# Editing a minibinder against NAC domain-containing protein 2-like

The target is NAC domain-containing protein 2-like, from Proteaceae.

Target sequence: MSTSSHDQTGFYFYPIDSEVINCLKEKLLGRFERLRLPAGLIPDTINPYSYDPLTLPKGDDFEHVKRAFFFTNKQENRTVKDGFWRASTLPEKIFSTGQMLGFKEEFNFFWSIRNETIKTNWIMNEYSVNQAIFSEDERKAIGNKIGSYIVCELRYESEYDDLSDDDVVDDDDEDDDDDKSE

Starting binder: MSIKDLSKEELIELAKLGIDPEEVEGADVEVLDPDEDGDKLIAYVRVTIKGNTNRFKAIYDFEEEQ

All structures and binding outcomes here are predicted by computation, and none has been measured experimentally.

## Trial 1: K50->N

The binder edit K50->N is computed to be about neutral, so the starting design remains the baseline. In this loop, lysine sits near the target's R36, another positive charge. Asparagine removes that pairing and hydrogen-bonds to the target's R34 backbone. However, the binder shifts and its N54 loses a hydrogen bond to target L35, which may cancel the benefit.

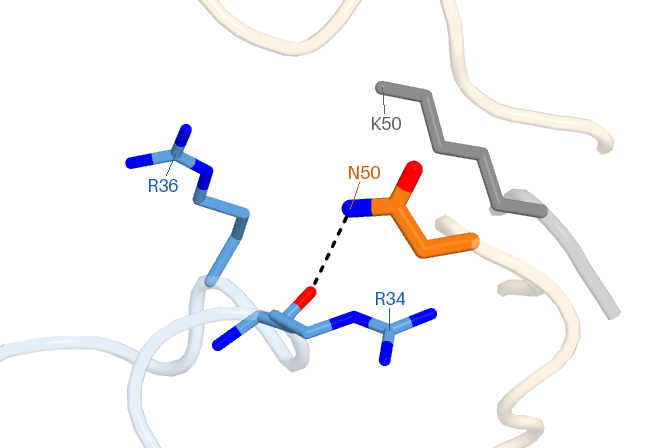
K50->N beside target R34 and R36, with the old side chain gray, the new one orange and target residues blue. The close-ups each come from a single predicted structure, whose polar contacts are dashed; a bond that most other predictions lack is treated as absent in the text.

## Trial 2: N54->D

N54->D, in the binder's fourth strand, gives a poorer predicted binder. Both side chains touch target L37, but only asparagine hydrogen-bonds to the target's L35 backbone. Aspartate has a similar shape yet lacks the amide that can donate to a backbone carbonyl, a likely reason for the loss.

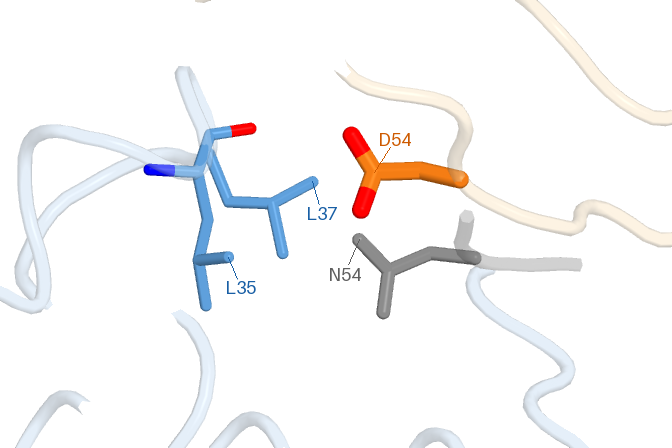
N54->D with target L35 and L37, the old binder overlaid on the new pose.

## Trial 3: E63->K

Reversing a binder loop's charge with E63->K is computed to be unfavorable. Glutamate only grazes target Q8, and lysine finds no lasting partner. Elsewhere, binder K57 loses touch with target V65 while contacts form with target Q8 and T9. These mixed changes offer no clear explanation.

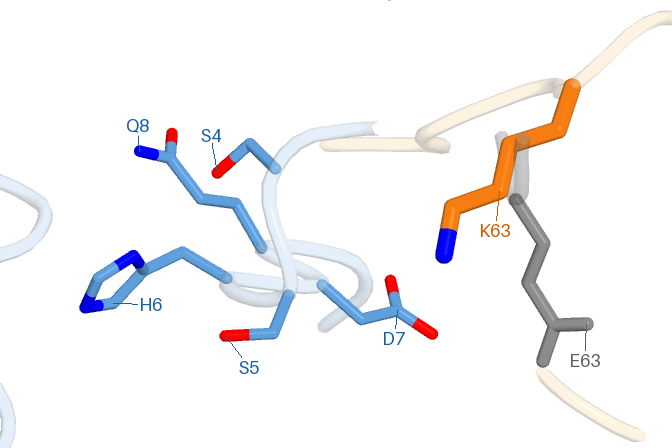
E63->K near the target stretch from S4 to Q8.

## Trial 4: A15->I

Predicted binding is essentially unchanged by A15->I in the binder's first helix. Alanine brushes target F11, but the larger isoleucine makes no stable contact. As the pose moves, binder L17 reaches F11 and binder N54 loses its hydrogen bond, so gains and losses may balance.

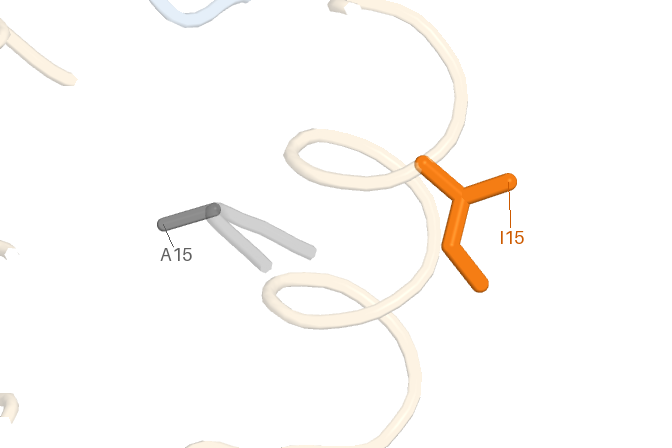
A15->I, with no target residue near enough to draw.

## Trial 5: D61->K

The D61->K variant is a poorer predicted binder. On the fourth strand, aspartate lies against target D7, whereas lysine lies against target Q8. A positive charge might seem suited to the acidic D7, but no salt bridge appears, and the contacts leave the decline unexplained.

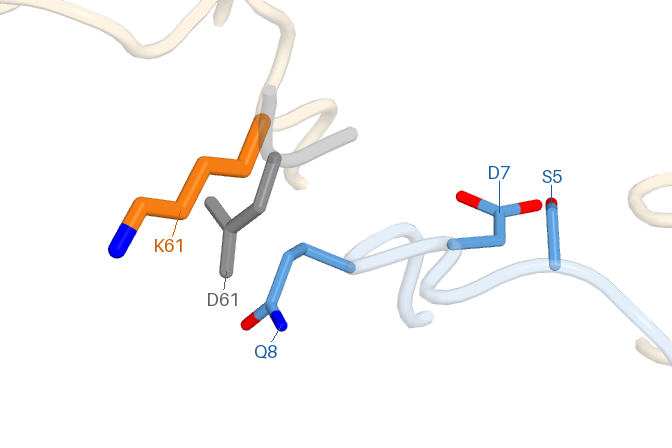
D61->K with target S5, D7 and Q8.

## Trial 6: R55->Y

R55->Y is computed to be strongly unfavorable. Binder R55 pairs its backbone with target Y14 and rests against target I16 and E19. With tyrosine, the binder cannot be placed reliably. Arginine's flexible stem and positive tip probably suit these hydrophobic and acidic neighbors better than a rigid, neutral ring does.

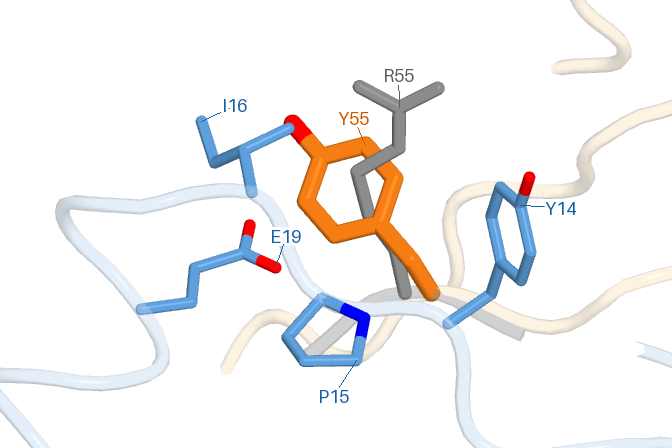
R55->Y laid onto the earlier pose, beside target Y14, P15, I16 and E19.

## Trial 7: N52->F

N52->F yields a better predicted binder and becomes the baseline. On the binder's fourth strand, asparagine touches only target L35. Phenylalanine keeps that contact and extends to target E26 and R34. Its broad ring plausibly covers both the leucine and the carbon stems of these charged residues, which offer nonpolar surface too.

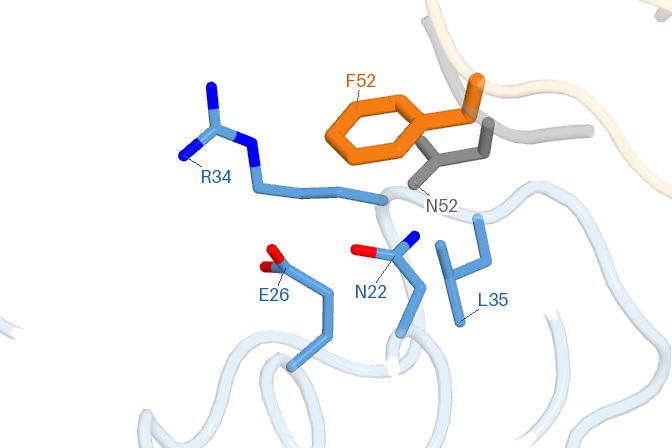
N52->F among target N22, E26, R34 and L35.

## Trial 8: I59->F

Added to the F52 baseline, I59->F is computed to be unfavorable. The binder keeps its backbone bond to target G10 and its contact with Y12, and the ring also reaches target V65. Yet the pose shifts, and binder R55 loses packing and a hydrogen bond with target E19. Accommodating the ring may cost more than it adds.

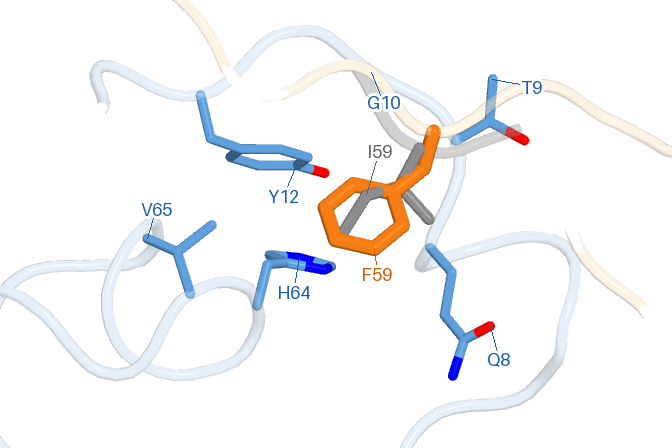
I59->F near target G10, Y12, H64 and V65.

## Trial 9: G18->A

G18->A makes a much poorer predicted binder. In the first helix, alanine turns glycine's faint contact with target F11 into a fuller one, while binder F56 loses touch with target L37. These modest changes do not account for so large a drop.

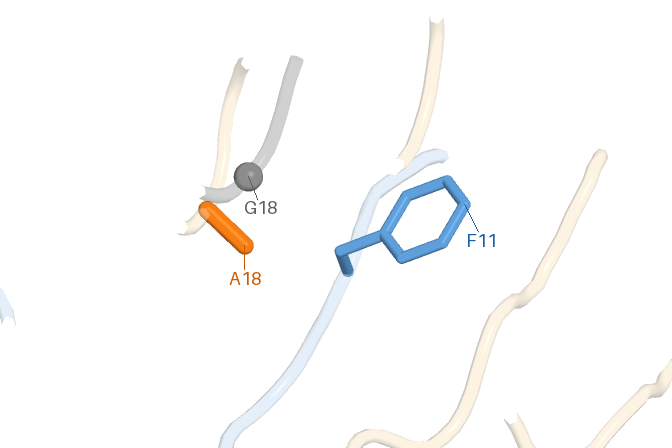
G18->A beside target F11.

## Trial 10: N54->D

With F52 present, N54->D is computed to be highly unfavorable. The baseline's asparagine bonds to the target's L35 backbone and touches L37, while the variant has no dependable modelled arrangement. As in trial 2, replacing a hydrogen-bond donor with a negative charge is a plausible cause.

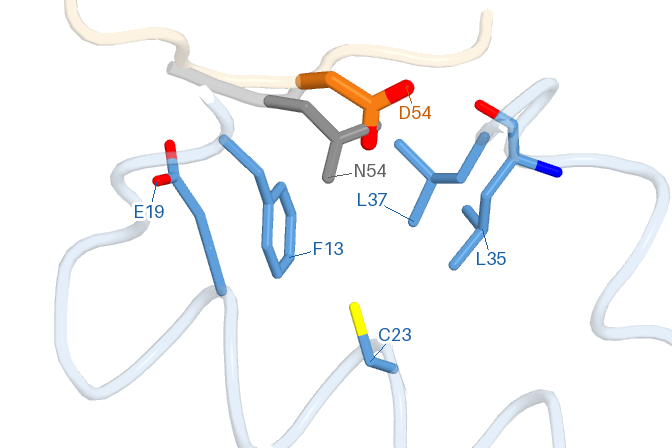
N54->D with target F13, E19, C23, L35 and L37.

## Trial 11: K57->M

A poorer predicted binder results from K57->M. Methionine preserves lysine's backbone pairing with target Y12 and its contacts with target Y14 and V65. The binder moves, however, losing the packing of its E23 against target R36 and the bond from its R55 backbone to target E19. Lysine's charge may help set the pose.

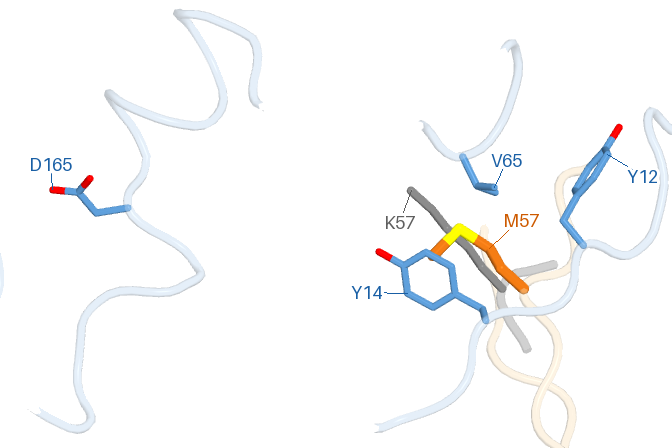
K57->M among target Y12, Y14, V65 and D165.

## Trial 12: F52->L

F52->L is computed to be unfavorable, so the binder keeps phenylalanine. Leucine still meets target R34 and L35 but falls short of E26, which the original asparagine also misses. This suggests that the ring's reach matters as well as its hydrophobicity.

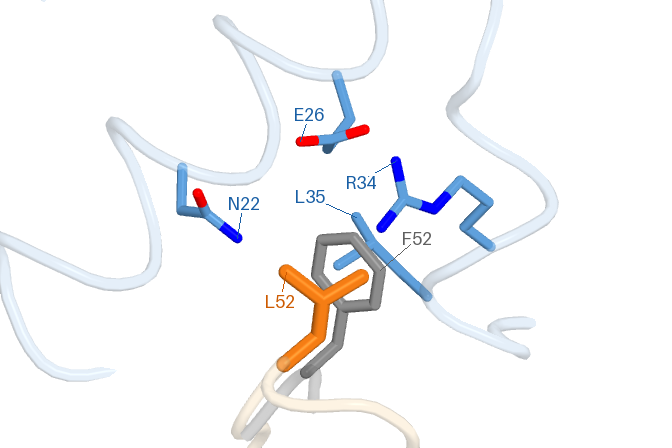
F52->L among target N22, E26, R34 and L35.

## Trial 13: G18->H

G18->H is computed to be favorable and joins F52 in the baseline. Histidine settles against target F11, which glycine hardly reaches, and binder I19 and A58 leave that ring as the pose adjusts. Alanine also touches F11 yet fares far worse, so filling space is not enough. Ring-to-ring contact may be the difference.

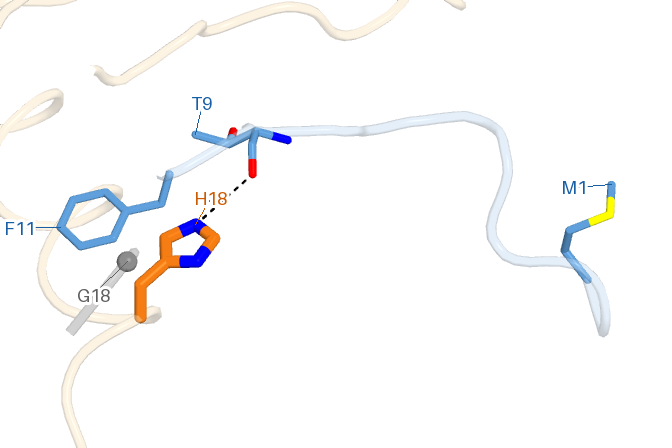
G18->H with target M1, T9 and F11.

## Trial 14: Y60->R

Against the baseline carrying H18 and F52, Y60->R is a poorer predicted binder. Arginine retains tyrosine's contact with target T9, adds a hydrogen bond to it and reaches target D7. Next door, binder D61 loses its backbone pairing with target Q8, which may outweigh the side-chain gains.

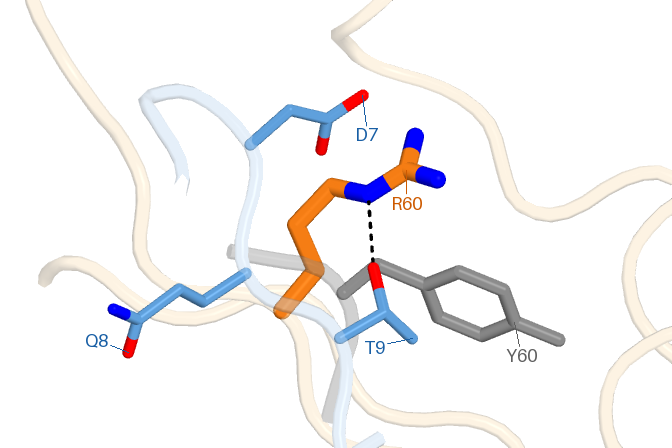
Y60->R alongside target D7, Q8 and T9.

## Trial 15: K50->N

On this baseline, K50->N makes little computed difference and is not kept. The binder again trades a like-charge approach to target R36 for a bond to the target's R34 backbone, and again its N54 loses the bond to target L35. The two hydrogen bonds may compete.

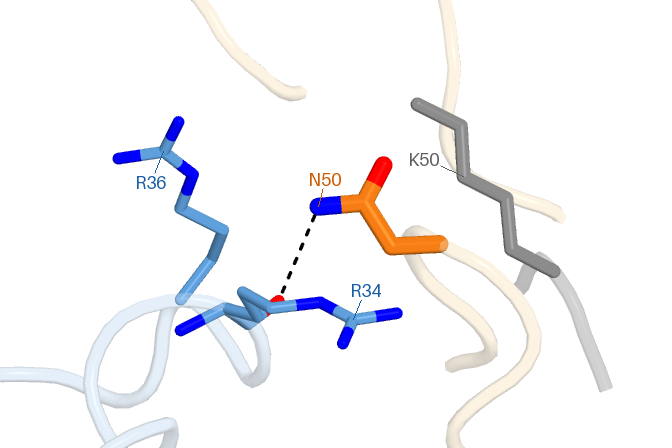
K50->N beside target R34 and R36.

## Trial 16: D61->E

Lengthening a binder side chain with D61->E is computed to be unfavorable. In this baseline, D61 pairs its backbone with target Q8, whereas glutamate only skims Q8 and T9. Since charge is conserved, the lost strand pairing is the likelier cause, echoing trial 14.

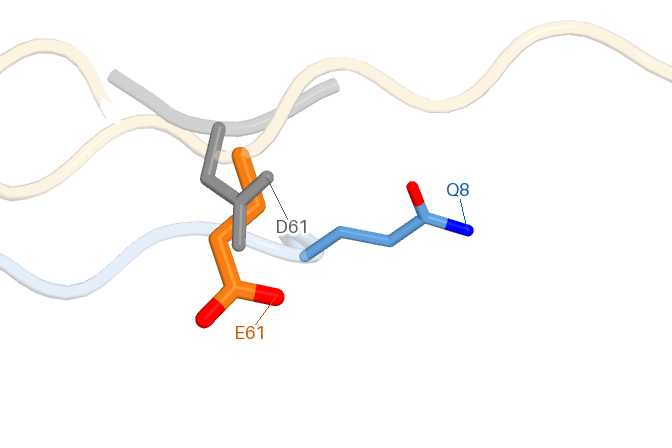
D61->E beside target Q8.

## Trial 17: E23->D

E23->D, in the second helix, is a comparable predicted binder, and the baseline stands. The shorter acid keeps the salt bridge to target R36. In the shifted pose, binder E22 also bridges to R36, while binder I49 leaves it and binder F52 leaves target R34. Charge seems more important here than length.

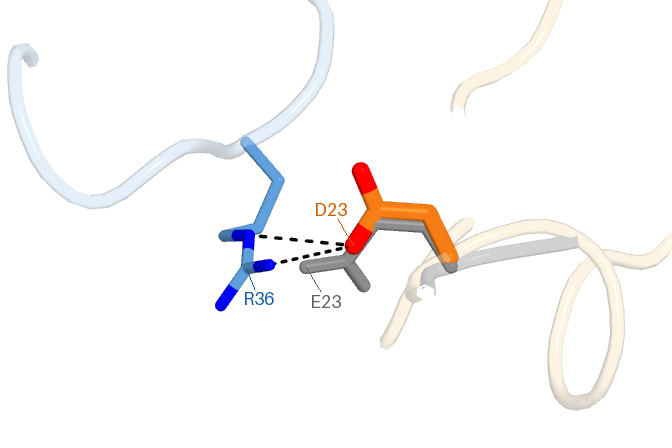
E23->D beside target R36.

## Trial 18: K57->M

With H18 in place, K57->M is a far poorer predicted binder. This time the backbone pairing with target Y12 and the contact with target V65 disappear, leaving methionine only loosely near target F11, Y12 and Y14. The disrupted strand pairing may explain why the penalty exceeds that in trial 11.

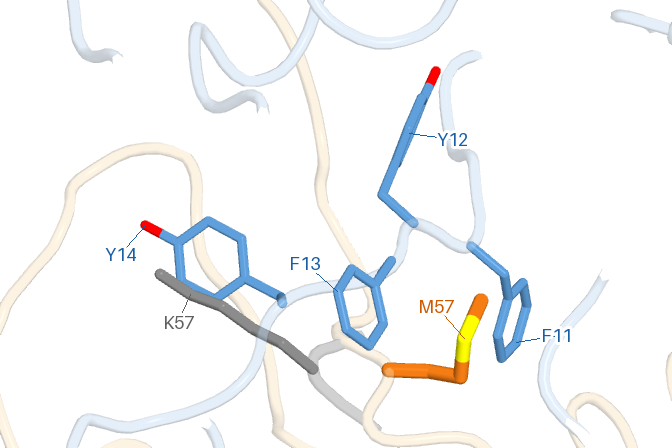
K57->M along target F11, Y12, F13 and Y14.

## The final design

The best design carries N52->F and G18->H and is a far better predicted binder than the start.

Final binder: MSIKDLSKEELIELAKLHIDPEEVEGADVEVLDPDEDGDKLIAYVRVTIKGFTNRFKAIYDFEEEQ

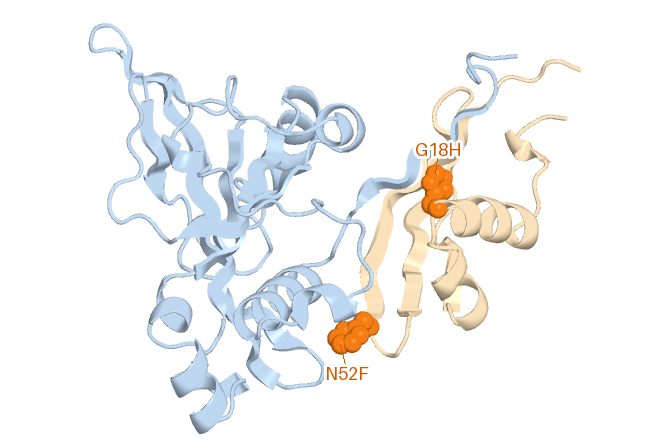
The final complex, with the target pale blue, the binder pale orange and the side chains of binder H18 and F52 as orange spheres.

## What this target wants from a binder

The predictions favor a binder strand running along the target's own, with binder R55, K57, I59 and D61 pairing their backbones with target Y14, Y12, G10 and Q8, respectively. Side chains matter along this strand too: long, positive ones are preferred at 55, which forms a salt bridge with target E19, and at 57, with isoleucine at 59, tyrosine at 60 and the short aspartate at 61.

Around that core, the favored binder has an aromatic ring at 52 spanning target E26, R34 and L35, and histidine at 18 against target F11. It also keeps an amide at 54 for the target's L35 backbone and an acid of either length at 23 for target R36.

The predictions argue against giving the binder alanine at 18, leucine at 52, aspartate at 54, tyrosine at 55, methionine at 57 or phenylalanine at 59, and against the positive residues tried at 60, 61 and 63. An added contact is not expected to help automatically, especially when it costs an existing backbone hydrogen bond.